The starting design is a 94-residue helical minibinder that rests its second, third and fourth helices against UPF0102 protein Ava_4800 from Trichormus variabilis.

Target: MSHLNIANLGEDFVAQWLQSTGWMILNRQFSCRWGEIDIIAQHTRNNQESILAFVEVKTRSPGNWDDGGRGAITLKKQAKIERTARIFLAKYPDKAEYICRFDVAIVSYQIISKQDHELSITQESVTSSSVGEYKFQLQEYIPAAFECLID

Starting design: DILDELREFFEEQMKEFEKSGSGNDEDIEELREMFQRYLELYSKGKSKKRLGILQFLAELILFLTDSSDGLDDEEADERVEAMFRRFRRRRRRR

Predicted structure:
């Protein structure tokens, strides 16, 4: 129960970060029987084609390191994400013409002590955010983390 | 002619779906509606992305109609992954 709350808070943090950098959140936790995608977001620049990002959020606990040396998404997980993205595009034809990209966001969190509270009052920023007793930080945002085979 | 092939495939899947009486009616019906919508969209303005989605939907409908007795979630997952690998390979061979 509480472990799922941390993952959801990490996704919330990434969604807020994406919005602060100009992305519109189209969907959260989009799922079908073949898979699920944490965040689906759209970004449009003036006079440019819209980008549709399918974002996987990886939330690291304090002191956690990548198993296997990469922290990469397995090929099986990539296939599920890609399959789910195609279902999303099939359901929303207006989005099928966008440039599609698969992104990975890596976030970490810390438990906040009361002694750090005053420093954070004026340091509230989009790259770090406090929720309850947790402070989230974006460790890395990897655009196009794996190849998009949706033409 | 690729659109004609997809239309014939769709008509065959409709006949197989009605004949089989498989237990996954809601999934097949949803995919069929998406397939028909994309047939219309592709006809009005040809697009590689819409064709790719049509081909993907056709493969999923075939999988669901062929595997009415294969209801194990993990086996279904592997068959769908194999279908995606076949689809990607066909894209490279013209």
């Amino acid at each position: 129960m509480s472990h799922l709350n941390i993952a959801n808070l990490g996704e919330d943090f990434v969604a807020q970060w994406l919005q602060s950098t100009g992305w519109m959140i189209l969907n959260r936790q989009f799922s079908c029987r073949w898979g699920e995608i944490d965040i689906i977001a759209q970004h449009t620049r003036n006079n440019q084609e819209s980008i549709l990002a399918f974002v996987e959020v990886k939330t690291r606990s304090p002191g956690n390191w990548d198993d296997g040396g990469r922290g990469a998404i397995t090929l099986k997980k990539q296939a599920k994400i890609e399959r789910t993205a195609r279902i999303f595009l099939a359901k929303y034809p207006d989005k099928a013409e966008y440039i599609c990209r698969f992104d990975v966001a890596i976030v970490s969190y810390q438990i906040i002590s009361k002694q750090d509270h005053e420093l954070s009052i004026t340091q509230e920023s989009v790259t770090s955010s406090s929720v309850g007793e947790y402070k989230f930080q974006l460790q890395e945002y990897i655009p196009a983390a794996f190849e998009c085979l949706i033409d | 002619d690729i659109l004609d092939e997809l239309r014939e495939f769709f008509e065959e899947q409709m006949k197989e779906f009605e004949k089989s009486g498989s237990g996954n009616d809601e999934d097949i019906e949803e995919l069929r509606e998406m397939f028909q919508r994309y047939l219309e969209l592709y006809s009005k303005g040809k697009s590689k992305k819409r064709l790719g989605i049509l081909q993907f939907l056709a493969e999923l409908i075939l999988f669901l109609t062929d595997s009415s007795d294969g209801l194990d979630d993990e086996e279904a997952d592997e068959r769908v992954e194999a279908m995606f690998r076949r689809f990607r390979r066909r894209r490279r061979r013209r």

Binder helices 2 and 3 cover the target's Ala90 and its neighbors, while helix 4 lies along target Glu82, Arg83 and Arg86. Target loops bearing Trp34, Glu97 and Asp151 border the site. Every structure and binding outcome here is a computer prediction, with nothing measured. Each trial makes replacements in the binder and is compared with the template, the best design so far.

Q: Binder Leu31 grazes target Trp34 and Ile87, and binder Phe84 rests against target Arg83. What does Leu31→Ala/Phe84→Val do?

A: The variant is predicted to bind far worse, and it cannot be placed reliably on the target. Both replacements shrink hydrophobic side chains, which may leave gaps at the interface or within the binder.

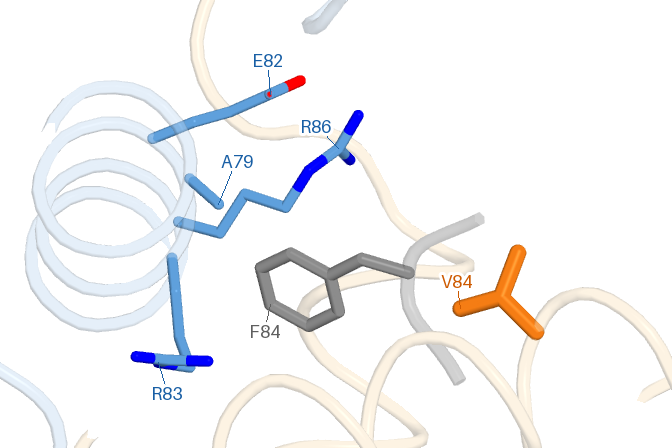
Phe84→Val, laid onto the template's pose near target Ala79, Glu82, Arg83 and Arg86, with the old side chain gray, the new one orange and target residues blue. In every panel, a dashed line is a polar contact in that particular model; the text follows the consensus of the predictions, so the two can differ.

Q: Binder Asn24 has no lasting target contact, while Arg37 hydrogen-bonds to the backbone of target Ala90 and leans on Pro93. How does Asn24→Gln/Arg37→Trp fare?

A: It is predicted to bind worse. Gln24 stays clear of the target, Trp37 only brushes Pro93, and binder Tyr38 loses its hydrogen bond to the backbone of target Leu89. The rigid indole may fit this spot poorly.

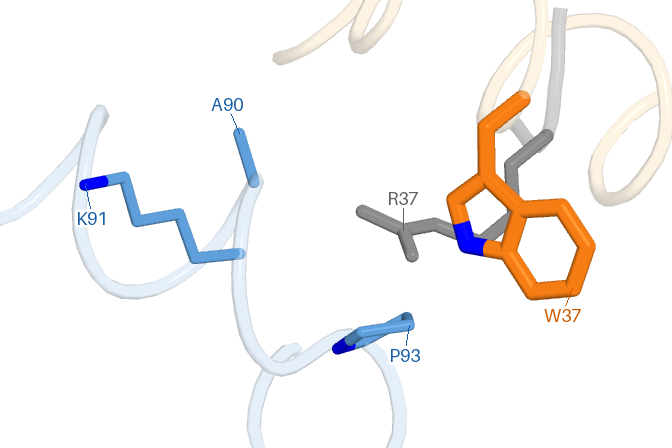
Arg37→Trp beside target Ala90, Lys91 and Pro93.

Q: Binder Met34 lies against target Ala90 and Lys91, and binder Arg92 makes no regular contact. What follows from Met34→Phe/Arg92→Ala?

A: This pair is predicted to bind better and becomes the template. Phe34 keeps both partners, Ala92 lightly touches target Leu149, and binder Tyr38 settles against target Leu89, although binder Glu30 loses its salt bridge to Lys91. A flat ring may cover this helical surface more snugly, but either replacement could be responsible.

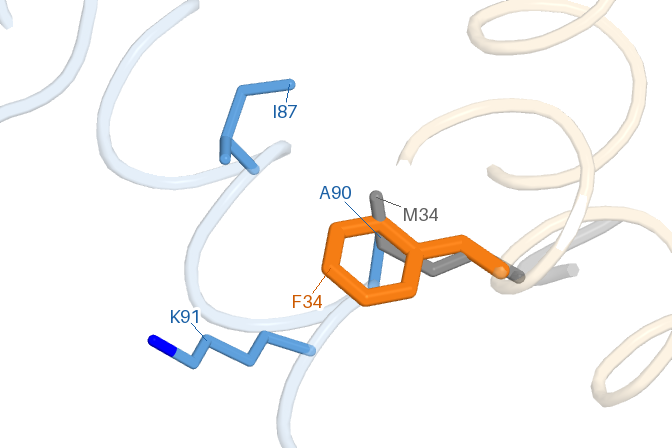
Met34→Phe with target Ile87, Ala90 and Lys91.

Q: Binder Leu60 and Val80 both press against target Trp34. What happens with Leu60→Gly/Val80→Lys?

A: Predicted binding is far worse, with no dependable pose. Glycine removes a side chain and tends to weaken helices, while lysine brings charge to a hydrophobic contact. Either could spoil the seat for the target's indole ring.

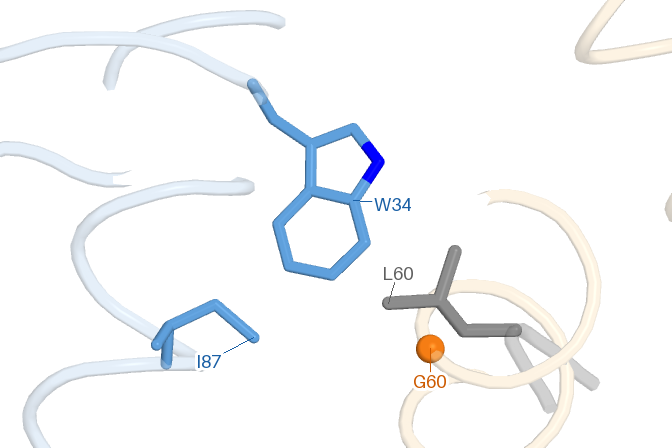
Leu60→Gly near target Trp34 and Ile87.

Q: Binder Leu57 contacts target Ala90, and binder Arg91 sits near the like charge of target Arg86. What is the effect of Leu57→Met/Arg91→Ile?

A: The design is predicted to bind far worse. Met57 still meets Ala90, and Ile91 skims Arg86 and Leu149. Binder Tyr38 gains target Ala96 but loses both its hydrogen bond and its packing with Leu89. That rearrangement may outweigh any relief of charge repulsion.

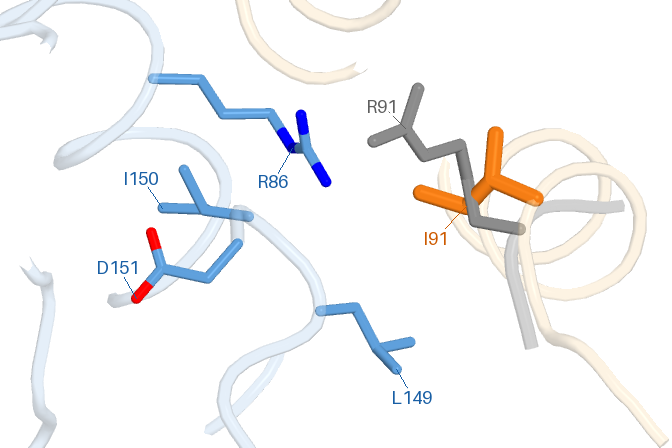
Arg91→Ile among target Arg86, Leu149, Ile150 and Asp151.

Q: Binder Asp27 forms a salt bridge with target Arg33, and binder Phe84 rests against target Arg83. How does Asp27→Leu/Phe84→Trp compare?

A: It is predicted to bind far worse. Leu27 trades the salt bridge for contact with target Trp34, and Trp84 spreads across Glu82, Arg83 and Arg86. Binder Glu81 loses touch with target Lys76, but other contacts appear, so the interface does not readily explain so large a drop.

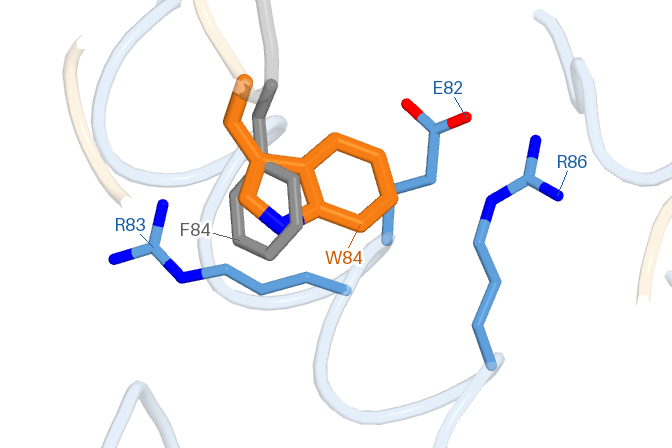
Phe84→Trp against target Glu82, Arg83 and Arg86.

Q: Binder Lys49 hydrogen-bonds to the backbone of target Ala96 and Tyr98 and pairs with Asp151, while binder Gly52 has no stable contact. What comes of Lys49→Arg/Gly52→Asp?

A: The result is predicted to bind better, and both replacements enter the template. Arg49 keeps the backbone bonds, adds one to Asp151 in place of the salt bridge, and lies against target Ala96, Glu97, Ile150 and Asp151. Asp52 forms a salt bridge with target Arg86, nestles against Ile150 and Asp151, and bonds to the latter's backbone despite their like charges. Together they probably secure the target's C-terminal tail, though their separate shares are unknown.

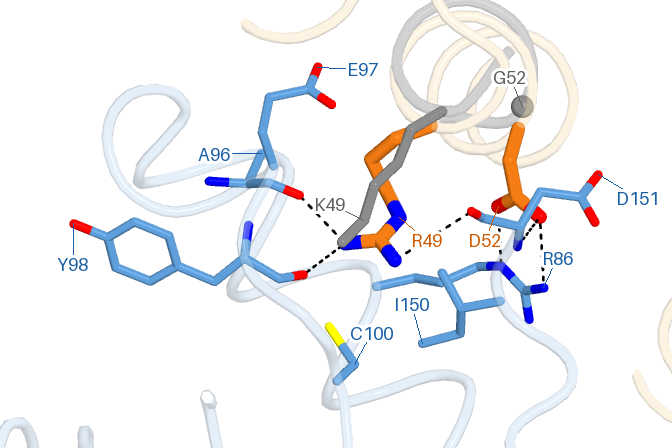
Lys49→Arg/Gly52→Asp with target Arg86, Ala96, Glu97, Tyr98, Ile150 and Asp151.

Q: Binder Phe34 covers target Ala90 and Lys91, and binder Arg94 forms a salt bridge with target Asp151. What does Phe34→Ile/Arg94→Tyr change?

A: This variant is predicted to bind worse. Ile34 keeps the same partners, but Tyr94 finds none. Binder Glu30 regains its salt bridge, while Arg37 loses its backbone bonds and Tyr38 its packing against target Leu89. Branched isoleucine may seat helix 2 differently, and the lost charge pair may also matter.

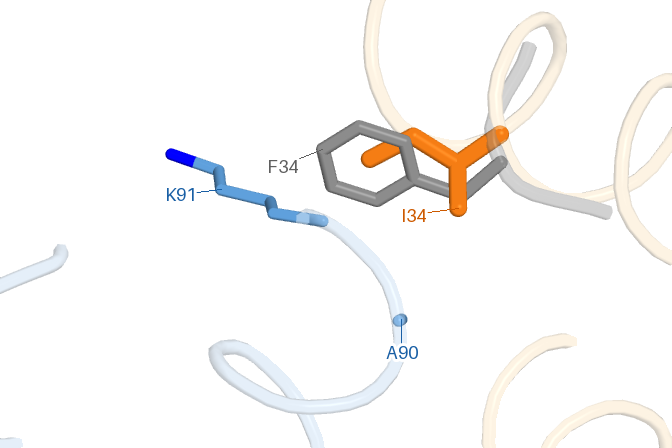
Phe34→Ile beside target Ala90 and Lys91.

Q: Binder Phe56 spans target Arg83, Arg86 and Ile87. Binder Arg88 pairs with target Glu82, hydrogen-bonds to Gln78 and touches Ala79 and Leu149. How does Phe56→Trp/Arg88→Met turn out?

A: It is predicted to bind far worse. Trp56 misses Ile87, Met88 retains only Leu149, and binder Arg37 and Tyr38 lose bonds to the target backbone. Methionine cannot supply arginine's polar contacts, and the larger ring may not fit.

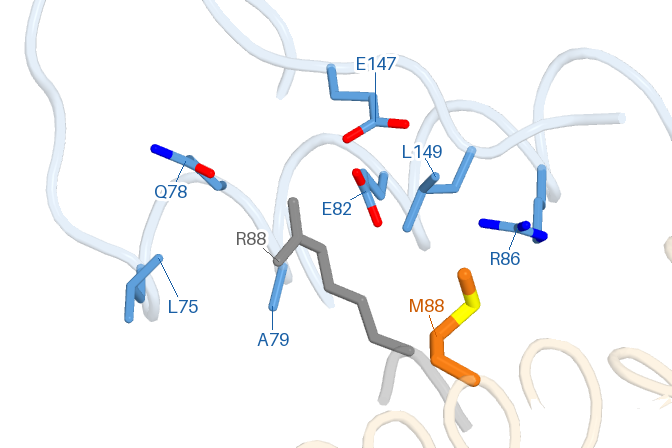
Arg88→Met near target Gln78, Ala79, Glu82 and Leu149.

Q: Binder Asp52 links target Arg86 to the tail, and binder Phe84 now touches target Trp34 as well as Arg83. What about Asp52→Ser/Phe84→Met?

A: The template stays, as this pair is predicted to bind far worse. Ser52 offers only a hydrogen bond to Arg86, Met84 holds no lasting contact, and binder Ile53 slips off target Arg86 and Leu89. Losing the charge, the ring or both probably loosens the center of the interface.

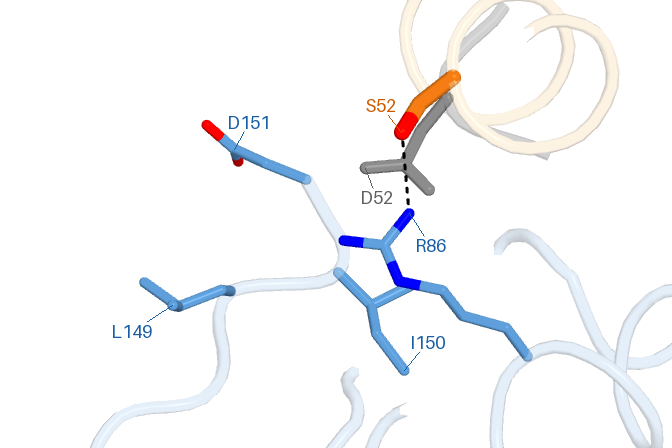
Asp52→Ser with target Arg86, Leu149, Ile150 and Asp151.

Q: Binder Phe56 sits on target Arg83, Arg86 and Ile87, and binder Arg94 pairs with target Asp151. What results from Phe56→Met/Arg94→His?

A: Binding is predicted to be far worse, and the pose shifts. Met56 reaches only Arg86, His94 disengages, and binder Asp25 and Asp52 lose their salt bridges to target Arg33 and Arg86. A flexible chain may lack the breadth to hold helix 3 in place.

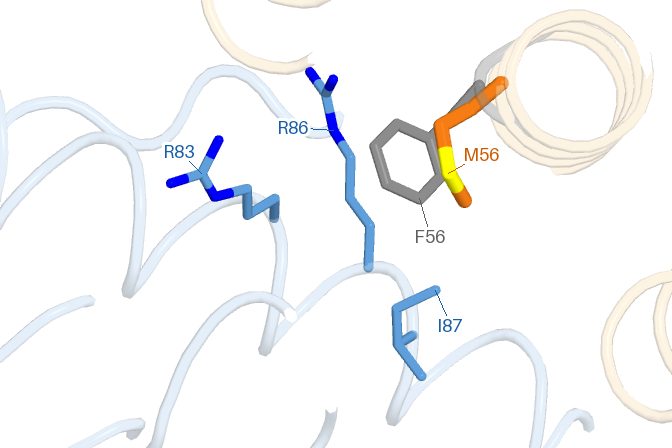
Phe56→Met against target Arg83, Arg86 and Ile87.

Q: Binder Arg37 bonds to the backbone of target Ala90 and Lys91 and leans on Pro93, while binder Asp52 pairs with target Arg86. How does Arg37→Ala/Asp52→Asn do?

A: It is predicted to bind far worse. Ala37 no longer reaches the target. Asn52 hydrogen-bonds to Arg86 and the backbone of Ile150 but cannot form a salt bridge. Since asparagine is close to aspartate in shape, charge may matter here, although the uncovered Pro93 could also be costly.

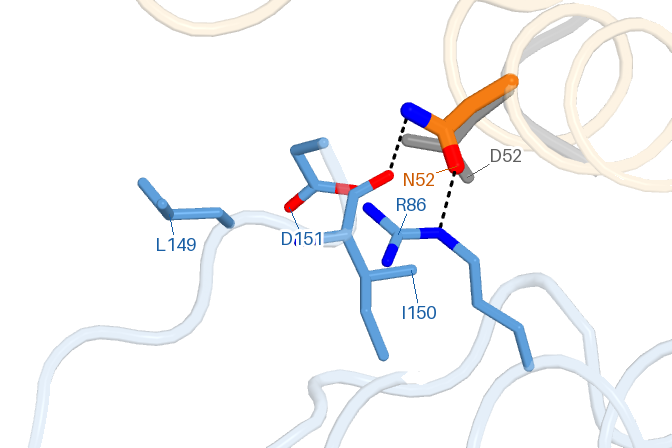
Asp52→Asn near target Arg86, Leu149, Ile150 and Asp151.

Q: Binder Asp52 and Phe56 both engage target Arg86, one by charge and one by packing. What happens with Asp52→Gln/Phe56→Leu?

A: The variant is predicted to bind far worse, and its placement is uncertain. Removing both the carboxylate and the aromatic ring plausibly leaves Arg86 poorly held.

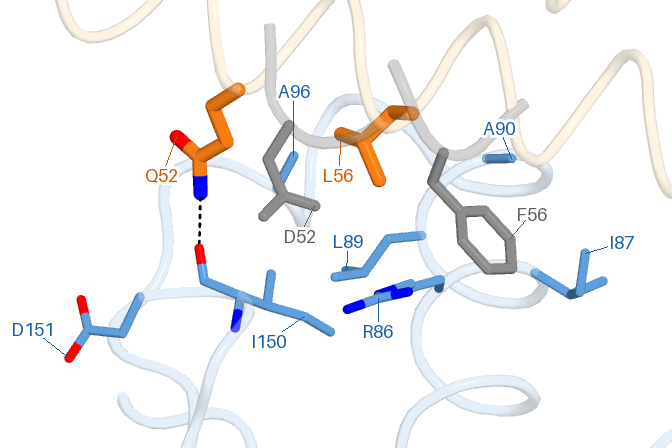
Asp52→Gln/Phe56→Leu with target Arg86, Ile87, Ala90, Ile150 and Asp151.

Q: Binder Phe34 covers target Ala90 and Lys91, while binder Arg37 bonds to their backbone and touches Pro93. Where does Phe34→His/Arg37→Leu land?

A: It is predicted to bind about as well as the template, which is retained. His34 keeps both contacts, and Leu37 rests on Pro93 without hydrogen bonds. Those bonds therefore seem dispensable in this pairing. Covering Pro93, which tryptophan and alanine did poorly or not at all, may count for more.

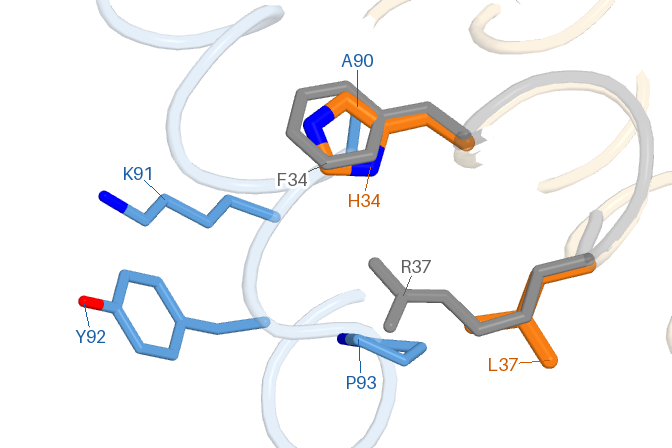
Phe34→His/Arg37→Leu beside target Ala90, Lys91, Tyr92 and Pro93.

Q: Binder Leu60 presses against target Trp34, and binder Glu81 forms a salt bridge with target Arg83. What does Leu60→Lys/Glu81→Arg bring?

A: Predicted binding becomes far worse, and no trustworthy pose emerges. Lysine puts charge into a hydrophobic patch, and arginine would repel the residue that glutamate attracted. Either could account for the loss.

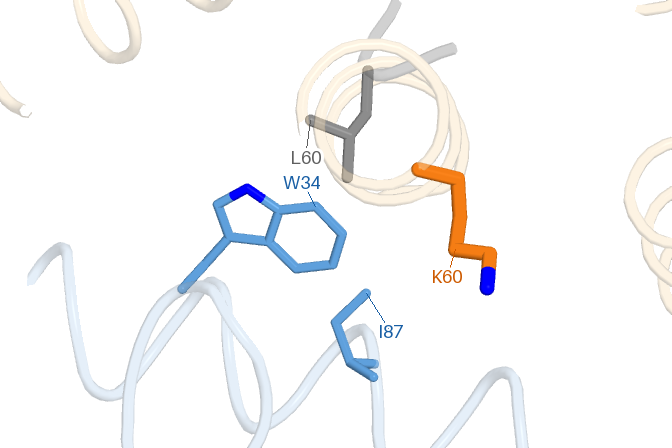
Leu60→Lys, laid onto the template's pose near target Trp34 and Ile87.

Q: Binder Leu31 now lies against target Trp34, and binder Lys48 just brushes target Asp151. How does Leu31→Phe/Lys48→Ile fare?

A: This design is predicted to bind far worse and cannot be positioned with confidence. Phenylalanine may crowd Trp34, and isoleucine removes a positive charge near the acidic tail. With the earlier alanine variant, this tentatively suggests that binder position 31 suits a medium-sized side chain.

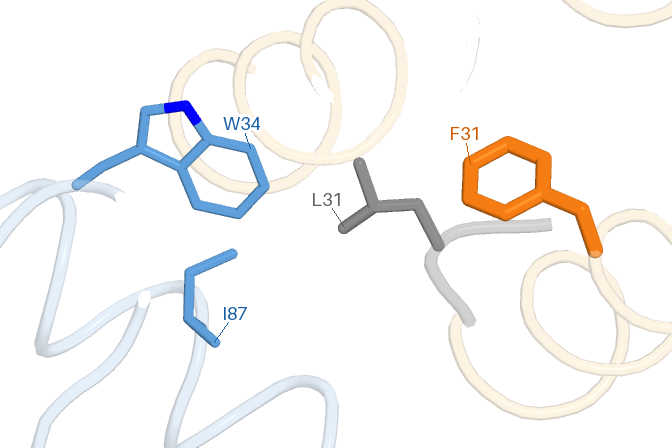
Leu31→Phe, laid onto the template's pose near target Trp34 and Ile87.

Q: Binder Asp52 pairs with target Arg86 and fits against Ile150 and Asp151, and binder Arg94 pairs with Asp151. What follows from Asp52→Glu/Arg94→Leu?

A: It is predicted to bind worse. Glu52 preserves the salt bridge and the bond to the Asp151 backbone but loses the close packing. Leu94 makes no lasting contact, and binder Ile53 leaves target Arg86 and Leu89. The drop is milder than in trials with a neutral replacement for Asp52, consistent with a role for its charge, though the accompanying replacements differ.

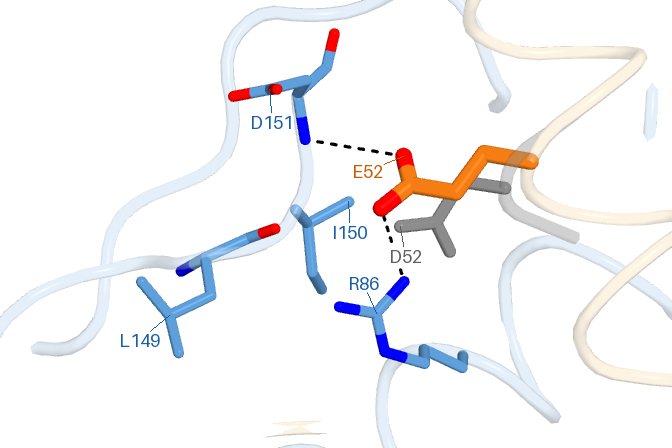
Asp52→Glu among target Arg86, Leu149, Ile150 and Asp151.

Q: Binder Phe56 spans target Arg83, Arg86 and Ile87, and binder Arg94 meets target Asp151. What is the outcome of Phe56→Leu/Arg94→Leu?

A: The pair is predicted to bind far worse, without a reliable pose. Leu94 also appeared in the preceding, milder loss, so suspicion falls on Leu56, which is hydrophobic but lacks a broad, flat face.

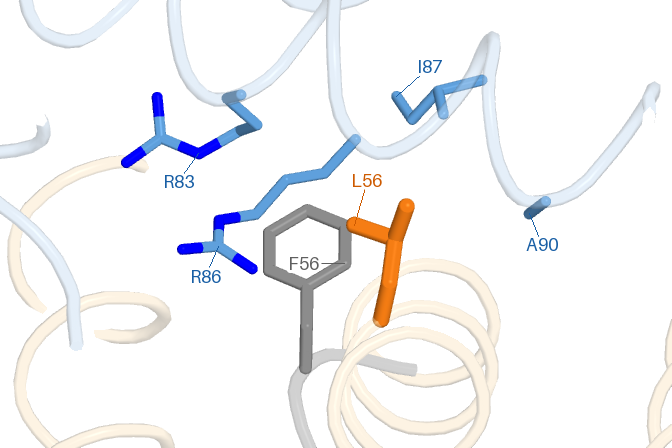
Phe56→Leu near target Arg83, Arg86, Ile87 and Ala90.

The best design overall carries Met34→Phe/Lys49→Arg/Gly52→Asp/Arg92→Ala. It is predicted to bind far better than the starting design, and its interface is modelled with confidence.

Final design: DILDELREFFEEQMKEFEKSGSGNDEDIEELREFFQRYLELYSKGKSKRRLDILQFLAELILFLTDSSDGLDDEEADERVEAMFRRFRRRRARR

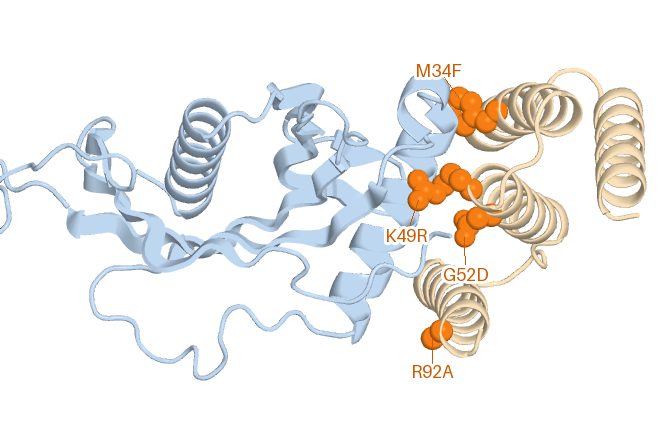
The final complex, with the target pale blue, the binder pale orange and side chains that differ from the start as orange spheres.

Because replacements came in pairs, the preferences of single positions remain inferences. At the center, the predictions favor binder Phe56 across target Arg83, Arg86 and Ile87, with a short acidic side chain, Asp52, pairing with Arg86. Binder Arg49 ties the target's Ala96 to Tyr98 loop to its tail. Around target Trp34, they favor the hydrophobic set of binder Leu31, Leu60 and Phe84. Over target Leu89 to Pro93, they favor a ring at binder position 34, Tyr38 against Leu89, and arginine at 37, or leucine alongside His34. At the rim, they favor complementary charges: binder Asp27 with target Arg33, Glu81 with Arg83, Arg88 with Glu82 and Arg94 with Asp151.

The predictions weigh against neutralizing binder Asp52, resizing the side chains at 31, 56 and 84, placing glycine or lysine in the patch that meets target Trp34, and giving up the rim's salt bridges for hydrophobic bulk.